Target, the resolvase/invertase-type recombinase catalytic domain-containing protein from Labedella (possibly one domain of it): MAIMGYARAVGRGDALEKQIAALEAAGIDDLFVDKLGAGREGFPALTECLTSLDAGDVLTVTDIESLPRGVPALVGVIRQVRARGAHFRELSGRYDTTTARGAAFFQWIDALEQRLE
Starting binder, a 67-residue minibinder: GNYRTIIEIRVNGKRYIFVIDEEPDEYDYDFLRRYLRALRRSPDSDVRVEGPDSEKLEESFRELLAV

A model of the two together, with the target as the first chain:
């Protein structure tokens, strides 16, 4: 089980420093960071993180807003996490699929995806 | 331009990937140097950089991690 930290910023990176410090304090094993220019498409470090997930690994962010915005993009990320047998955790405590109660988040994403199709 | 700098660091059994999807500025390099300087030194460290000035950046970052 690896704890995979992901951080993202647009523009100057001082907000990035805070995210990384929080992820380190949570005890991550690997760190993936995107510093994106305005108007750029894609999330290349997130993509590498997702393709590196093994079963039982945990994608960890400080806030779900670090992931791509918009329901279709967010659903796509969470589906990939689940498809690899991995988990998702937000350090603020709102989402944590490693717990029995938090695992319902995957069912909620499935329901949301069905509405998008 | 299509600037993308990818910095991959392996140290103390951990993997760190930084993607800067724009031309890096002095703040980006200053942050990375501070972060890397704070990591525990290890003889098993490795640094790979893709993008502009990759060879110079690899050398600089390796020096910060060297035992």
């Amino acid at each position: 089980m690896a704890i995979m930290g992901y951080a993202r910023a647009v523009g100057r990176g001082d907000a990035l420093e805070k995210q990384i410090a929080a992820l380190e304090a949570a005890g991550i094993d690997d760190l993936f960071v995107d510093k994106l220019g305005a108007g750029r498409e894609g999330f290349p470090a997130l993509t590498e993180c997702l393709t590196s997930l093994d079963a039982g690994d945990v994608l960890t962010v400080t806030d779900i807003e670090s992931l791509p915005r918009g329901v279709p993009a967010l659903v796509g990320v969470i589906r990939q996490v689940r498809a690899r047998g991995a988990h998702f955790r937000e350090l603020s405590g709102r989402y944590d699929t490693t717990t029995a109660r938090g695992a319902a988040f995957f069912q909620w994403i499935d329901a949301l995806e069905q509405r998008l199709e | 331009g299509n600037y993308r700098t990818i910095i991959e660091i392996r140290v103390n059994g951990k993997r760190y990937i930084f993607v800067i999807d724009e031309e890096p500025d002095e703040y980006d390099y200053d942050f990375l140097r501070r972060y890397l300087r704070a990591l525990r030194r290890s003889p098993d460290s490795d640094v790979r950089v893709e993008g502009p000035d990759s060879e110079k950046l690899e050398e600089s970052f390796r020096e910060l991690l060297a035992v």

Recombinases of this family cut and rejoin DNA. The site here centers on a target strand, Asp30 to Leu36, with helix residues on either side: Glu17, Ile20 and Glu24 in one stretch, Pro44, Ala45, Glu48 and Ser52 in another. Loop residues such as Arg12, Asp29, Gly37 and Arg40 fill in the edges. It is a mixed surface, with greasy Leu31, Phe32 and Val33 set among charged neighbors.

The starting binder lays its second strand, residues 14 to 20, alongside that target strand. Backbone hydrogen bonds from Arg15, Ile17 and Val19 hold the two together, and binder Arg15 adds a salt bridge to target Glu48. The binder's first helix covers target Glu17 and Ile20 with Phe31, Arg34 and Tyr35.

Everything here, structures and binding effects alike, comes from computation; nothing was measured. Each mutant is built on the incumbent, the best design so far, and replaces it only if it is predicted to be better. The starting binder is the first incumbent.

## Mutant 1: R4E, E22D, F31Y

Three changes to the binder. Arg4, in a loop, rests against target Pro44. Glu22, in another loop, makes a salt bridge with target Lys35 and touches Gly37. Phe31, on the first helix, sits against target Glu17 and Ile20.

The predicted effect is negative, so the incumbent stays. Glu4 has only a marginal touch on Pro44, Asp22 loses the salt bridge, and Tyr31 keeps Glu17 but not Ile20. Asp is shorter than Glu, which may be why Lys35 is out of reach, but the three changes can't be separated.

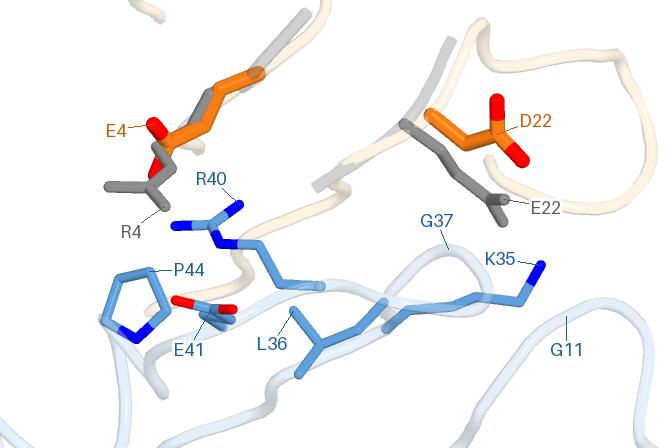
Close-up of R4E and E22D, old side chains gray, new ones orange, and target residues blue, including Lys35, Gly37 and Pro44. Dashes in these pictures mark polar contacts in a single prediction; only those that persist from model to model count as bonds in the text.

## Mutant 2: I17L

One change, in the middle of the binder's second strand. Ile17 pairs through its backbone with target Leu31 and Val33, while its side chain meets Phe32 and Glu48.

The predicted effect is neutral, and the incumbent stays. Leu17 keeps every one of those contacts and adds target Ala45. The extra contact is real in the model, but it doesn't move the prediction in this background.

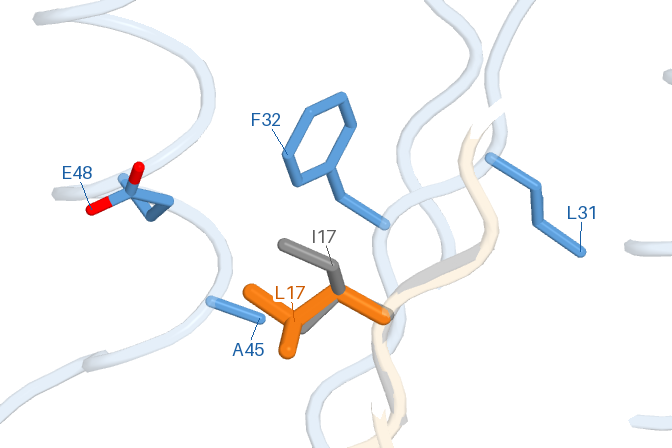
Close-up of I17L with target Leu31, Phe32, Ala45 and Glu48 drawn.

## Mutant 3: F18Y, D21A, E22G

Phe18, on the second strand, covers target Leu31 and Val33. Asp21, in the loop that follows, has backbone hydrogen bonds with target Lys35 and Gly37, another to Arg40, and contact with Leu36. Glu22 is the salt-bridge partner of Lys35 seen above.

The modelled interface deteriorates, and the incumbent stays. Tyr18 keeps Val33 only, Ala21 keeps Lys35 and Leu36 only, and Gly22 touches nothing reliably. Binder Asp25 picks up a salt bridge with Lys35, but Tyr27 loses its hydrogen bond to Glu17 and Tyr35 its contact with Ile20. With this many losses at once, no single change can be blamed.

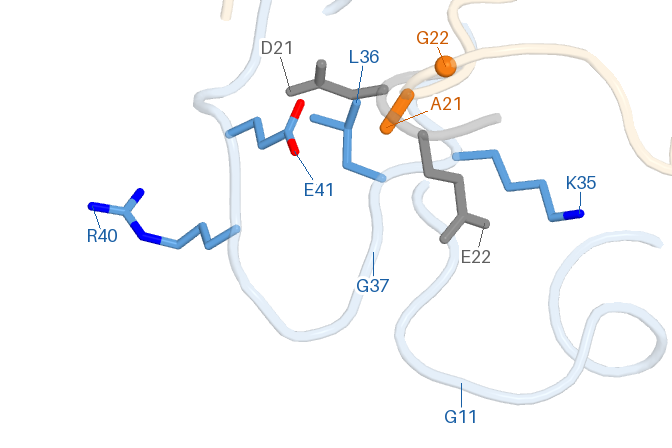
Close-up of D21A and E22G with target Lys35, Leu36, Gly37 and Arg40 among the residues drawn.

## Mutant 4: I20Y, D21S, Y35F

Ile20, at the end of the second strand, rests on target Lys35. Asp21 has the backbone bonds just described. Tyr35, on the first helix, touches target Ile20 and Leu31 and hydrogen-bonds to Glu24.

The predicted effect is positive, and this mutant becomes the incumbent. Tyr20 still covers Lys35. Ser21 keeps the backbone pairing with Lys35, touches Leu36 and Arg40, and uses its side chain to hydrogen-bond to the backbone of Gly37. Phe35 keeps only Ile20. Elsewhere, Phe18 loses Leu31, Glu22 loses its salt bridge with Lys35, and Tyr27 loses its bond to Glu17. The contact list alone doesn't explain the gain, and the three changes share the credit.

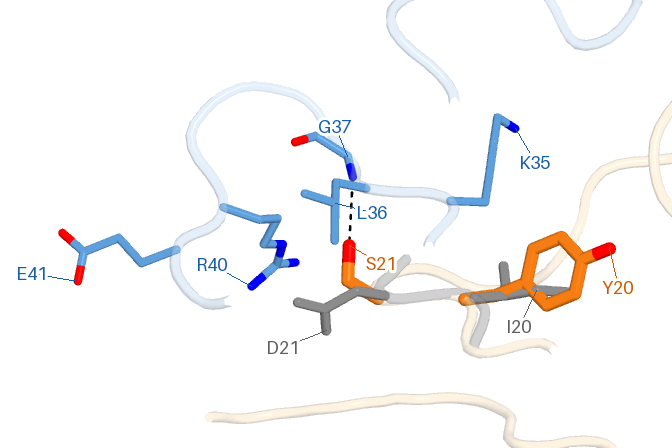
Close-up of I20Y and D21S with target Lys35, Leu36, Gly37 and Arg40 among the residues drawn.

## Mutant 5: I17L

The same change as in mutant 2, now on the new incumbent. Here Ile17 has its backbone pairing with target Leu31 and Val33, but its side chain reaches only Phe32.

This time the modelled interface improves, and the mutant becomes the incumbent. Leu17 touches Phe32, Ala45 and Glu48. Binder Arg15 gains contact with Asp30 and Glu48 while losing a hydrogen bond to Ser52, and Phe35 now touches Glu24. The likely reason is the broader contact made by the Leu side chain. The background clearly matters, since the same swap was neutral before.

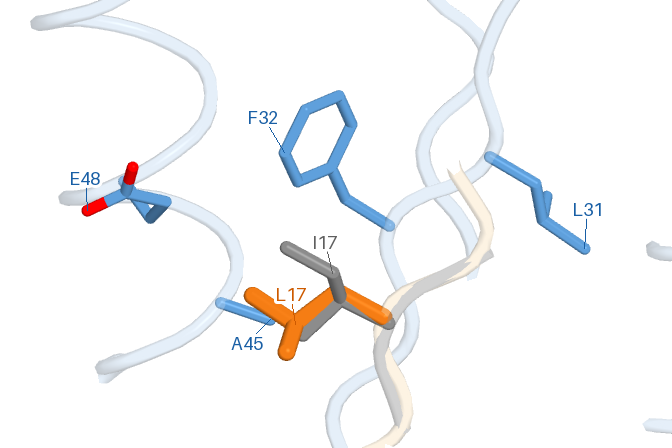
Close-up of I17L in the newer background, with target Leu31, Phe32, Ala45 and Glu48 drawn.

## Mutant 6: E8D, D28E, R40P

Glu8, on the binder's first strand, and Arg40, in a loop, have no lasting contact with the target. Asp28, on the first helix, touches target Lys35 and forms a salt bridge with it.

The predicted effect is positive, and all three changes are carried forward. Yet the listed contacts at these positions don't change: Glu28 does the same job on Lys35, and Asp8 and Pro40 stay clear of the target. The contacts don't say where the gain comes from.

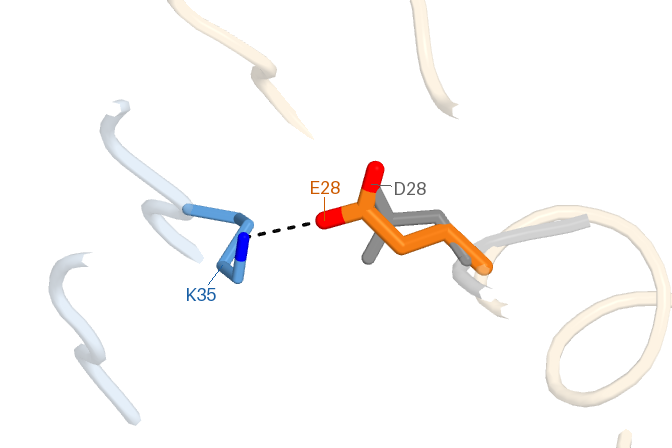
Close-up of D28E with target Lys35 drawn.

## Mutant 7: L17E

Leu17 now holds target Phe32, Ala45 and Glu48, plus the backbone pairing with Leu31 and Val33. This change puts an acid there.

The predicted effect is negative, and the incumbent stays. The backbone pairing survives, and Glu17 of the binder still touches Phe32 and Glu48, but Ala45 is lost. The probable cause is charge: the new acid sits near target Glu48, and two negative groups repel.

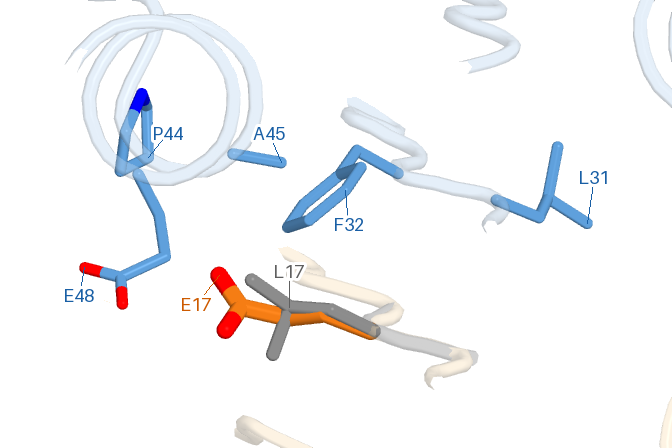
Close-up of L17E with target Leu31, Phe32, Val33, Pro44, Ala45 and Glu48 drawn.

## Mutant 8: F18S

A single change at Phe18, which covers target Leu31 and Val33 from the binder's second strand.

The modelled interface deteriorates badly, and the incumbent stays. The model no longer places the binder with any confidence, so there are no new contacts to read. Ser is small and polar, and presumably can't replace the greasy surface that Phe offers Leu31 and Val33.

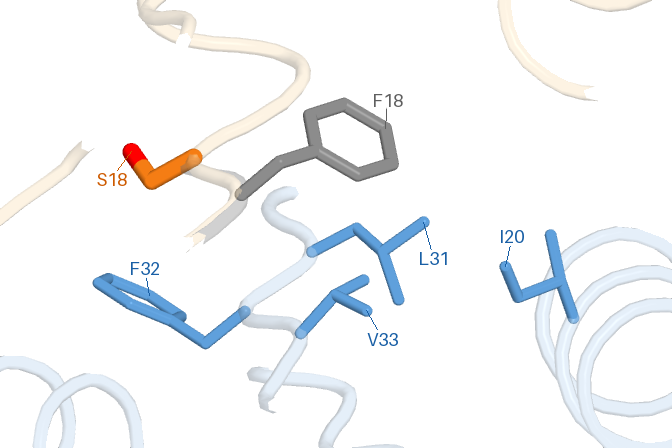
Close-up of F18S with target Ile20, Leu31, Phe32 and Val33 drawn.

## Mutant 9: F18W, F31M, R34F

Phe18 is changed again, this time to a larger aromatic. Phe31 touches target Glu17 and Ile20, and Arg34, also on the first helix, makes a salt bridge with Glu17.

The predicted effect is strongly negative, and the incumbent stays. Trp18 actually keeps Leu31 and Val33 and adds Ile20. Met31 trades Ile20 for Leu16, and Phe34 finds no dependable partner, so the salt bridge is gone. Lys14 gains a salt bridge with Asp29, while Arg15 loses contact with Asp30. These shifts don't account for so large a drop, and the changes can't be told apart.

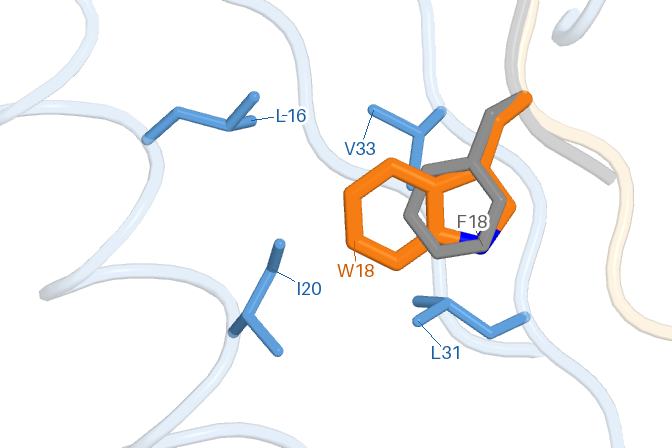
Close-up of F18W with target Leu16, Ile20, Leu31 and Val33 drawn.

## Mutant 10: F18L

Phe18 once more, alone, swapped for a greasy side chain without the ring.

The predicted effect is close to nil, and the incumbent stays. Leu18 keeps Val33 but loses Leu31, and two helix contacts also drop out: Glu28 with Lys35 (touch only) and Phe35 with Leu31. That the prediction holds steady suggests that a greasy side chain matters more here than an aromatic one.

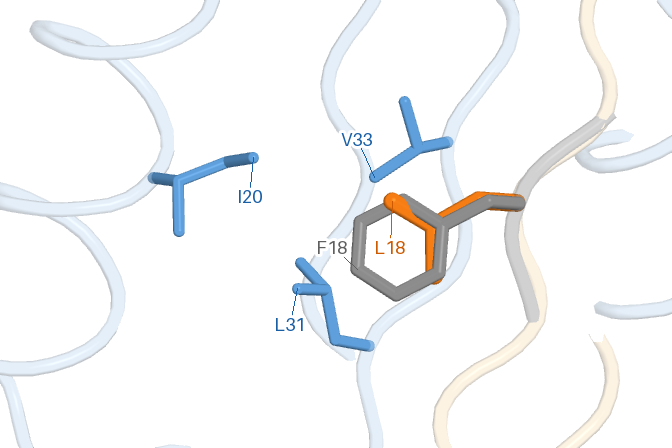
Close-up of F18L with target Ile20, Leu31 and Val33 drawn.

## Mutant 11: R15F, L17I, E28D

Arg15, on the second strand, has backbone bonds to target Asp30 and Leu31, contact with Asp30, Phe32 and Glu48, and the salt bridge with Glu48. Leu17 and Glu28 revert to the residues they replaced.

The modelled interface deteriorates, and the incumbent stays. Phe15 keeps the backbone bonds and touches Asp30 and Phe32, but has no charge to offer Glu48. Ile17 keeps Phe32 alone among its side-chain contacts. Asp28 retains the salt bridge with Lys35. Phe18 also loses Leu31, and Phe35 loses Glu24. The missing salt bridge may contribute, but it isn't isolated here.

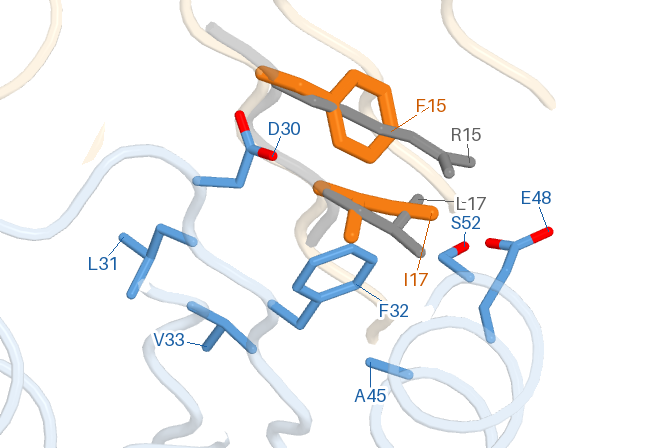
Close-up of R15F and L17I with target Asp30, Phe32, Ala45, Glu48 and Ser52 among the residues drawn.

## Mutant 12: Y16N, L17D, Y20N

Three changes along the second strand. Tyr16 touches target Leu31, Leu17 covers Phe32, Ala45 and Glu48, and Tyr20 rests on Lys35.

The predicted effect is strongly negative, and the incumbent stays. The model can't settle on a placement, so no new contacts can be described. Replacing three large or greasy side chains with small polar ones probably strips the strand of much of its grip, though the share of each is unknown.

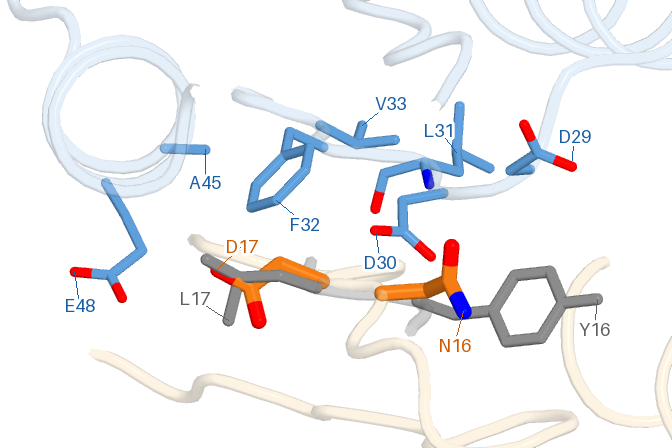
Close-up of Y16N and L17D, laid onto the earlier design's pose, with target Leu31, Phe32, Ala45 and Glu48 among the residues drawn.

## Mutant 13: R4E, N12G, Y27D

In the incumbent, Arg4 and Asn12, both in loops, have no stable contact with the target. Tyr27, at the start of the first helix, hydrogen-bonds to target Glu17.

The predicted effect is roughly neutral, and the incumbent stays. Glu4 and Gly12 remain idle, Asp27 loses the bond to Glu17, and Glu28 no longer touches Lys35. The Tyr27 bond therefore looks dispensable, unless another change in the set hides its cost.

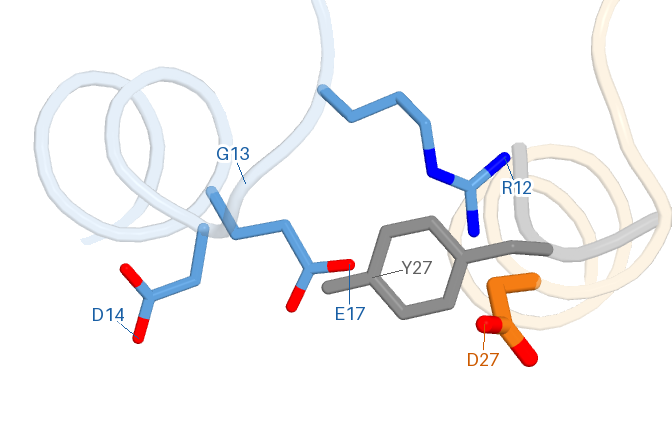
Close-up of Y27D with target Arg12, Gly13, Asp14 and Glu17 drawn.

## Mutant 14: R4M, E22L, F31H

Arg4 is idle, Glu22 has only a faint brush with target Gly37, and Phe31 covers Glu17 and Ile20.

The predicted effect is negative, and the incumbent stays. Met4 gains Pro44, Leu22 touches nothing lasting, and His31 keeps Glu17 but loses Ile20. His is more polar than Phe, a plausible handicap beside Ile20, but the trio can't be split.

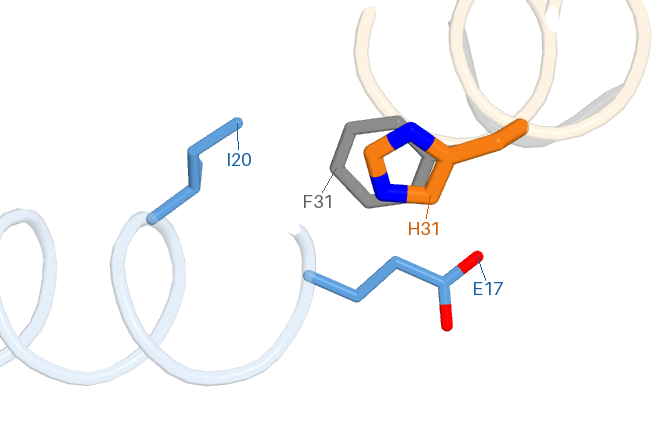
Close-up of F31H with target Glu17 and Ile20 drawn.

## Mutant 15: L17I

Leu17 alone goes back to Ile, giving up a side chain that meets Phe32, Ala45 and Glu48.

The modelled interface deteriorates, and the incumbent stays. Ile17 keeps the backbone pairing and Phe32, but loses Ala45 and Glu48, and neighboring Arg15 loses Phe32. The lost contact is the likely reason. It also means this reversion could account for some of the drop in mutant 11.

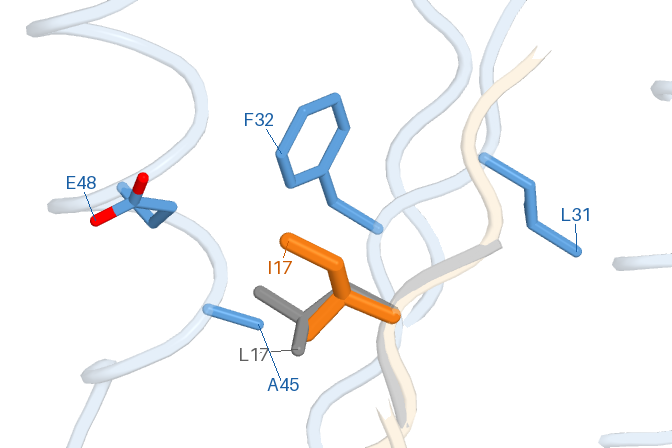
Close-up of L17I with target Leu31, Phe32, Ala45 and Glu48 drawn.

## Mutant 16: F18N, F31Y, R34F

Phe18 covers Leu31 and Val33, Phe31 covers Glu17 and Ile20, and Arg34 pairs with Glu17.

The predicted effect is strongly negative, and the incumbent stays. Again the model gives no trustworthy placement. Polar Asn at position 18 is a reasonable suspect, given what Ser does there, but the other two changes may add to it.

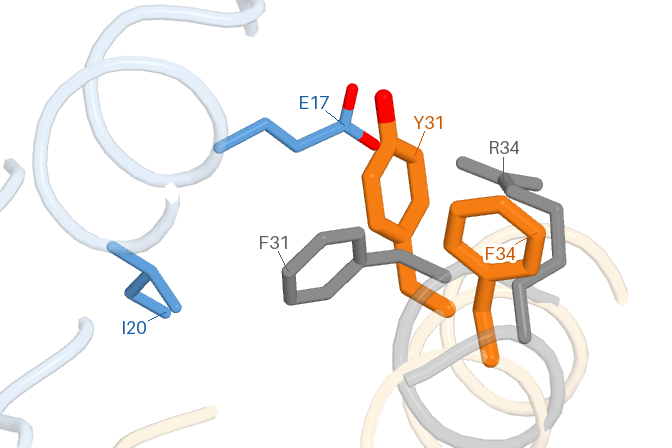
Close-up of F31Y and R34F, laid onto the earlier design's pose, with target Glu17 and Ile20 drawn.

## Mutant 17: R34A

Arg34 alone is cut back to Ala, removing the salt bridge with target Glu17.

The predicted effect is about zero, and the incumbent stays. Ala34 touches nothing lasting, and Arg15 loses contact with Asp30. The salt bridge seems to add little, perhaps because it sits among other contacts that hold the helix in place.

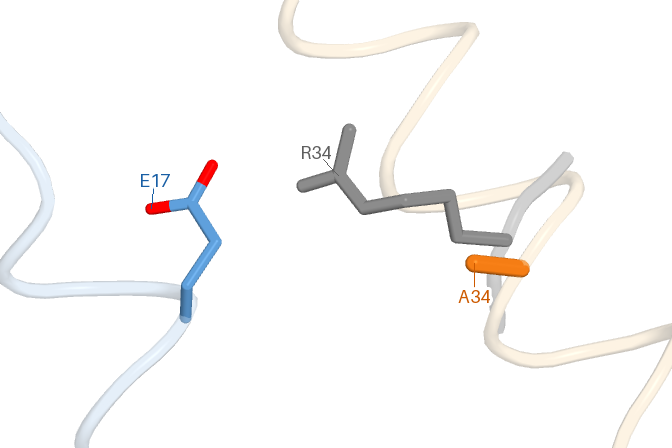
Close-up of R34A with target Glu17 drawn.

## The best design

No mutant after the sixth replaces the incumbent, so mutant 6 is the overall best. It carries E8D, I17L, I20Y, D21S, D28E, Y35F and R40P, and its predicted improvement over the start is large.

Best binder: GNYRTIIDIRVNGKRYLFVYSEEPDEYEYDFLRRFLRALPRSPDSDVRVEGPDSEKLEESFRELLAV

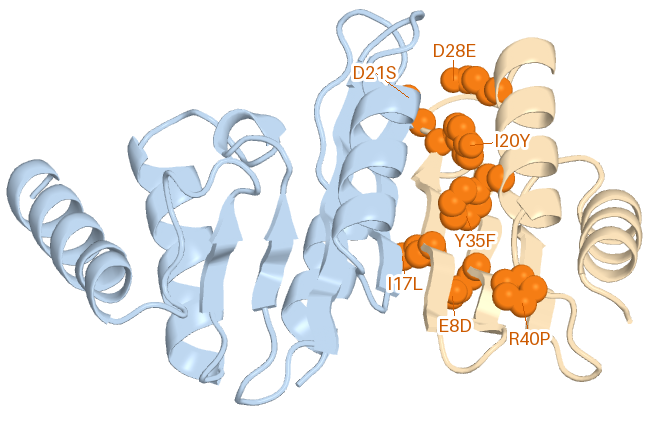
The whole complex, target pale blue and binder pale orange, with side chains that differ from the start shown as orange spheres.

## What this target wants from a binder

The predictions favor a strand that pairs with target residues 30 to 35 and shows greasy side chains to Leu31, Phe32 and Val33. Position 18 is the clearest case: Phe and Leu score alike, while Ser alone is ruinous. Tyr, Trp and Asn all appear in losing sets, so they are doubtful rather than excluded.

Position 17 favors Leu, which reaches Phe32, Ala45 and Glu48. Ile is as good in the starting background but worse in the later one. Avoid acids here: Glu is worse on its own, and Asp belongs to a set that fails badly.

At position 15, Arg suits Glu48, though its value is never tested alone. At position 28, Asp and Glu can both pair with Lys35. Tyr20, Ser21 and Phe35 arrive together in a winning set, so keep them as a group. Phe31 is worth keeping, since Tyr, Met and His appear only in losing sets.

Spend less effort on Arg34, whose salt bridge can go at no predicted cost, and probably on Tyr27. Position 4 offers little either: even a new contact with Pro44 comes in a losing set. The broader lesson is that a contact's presence doesn't prove its worth, and the same change can matter in one background and not in another.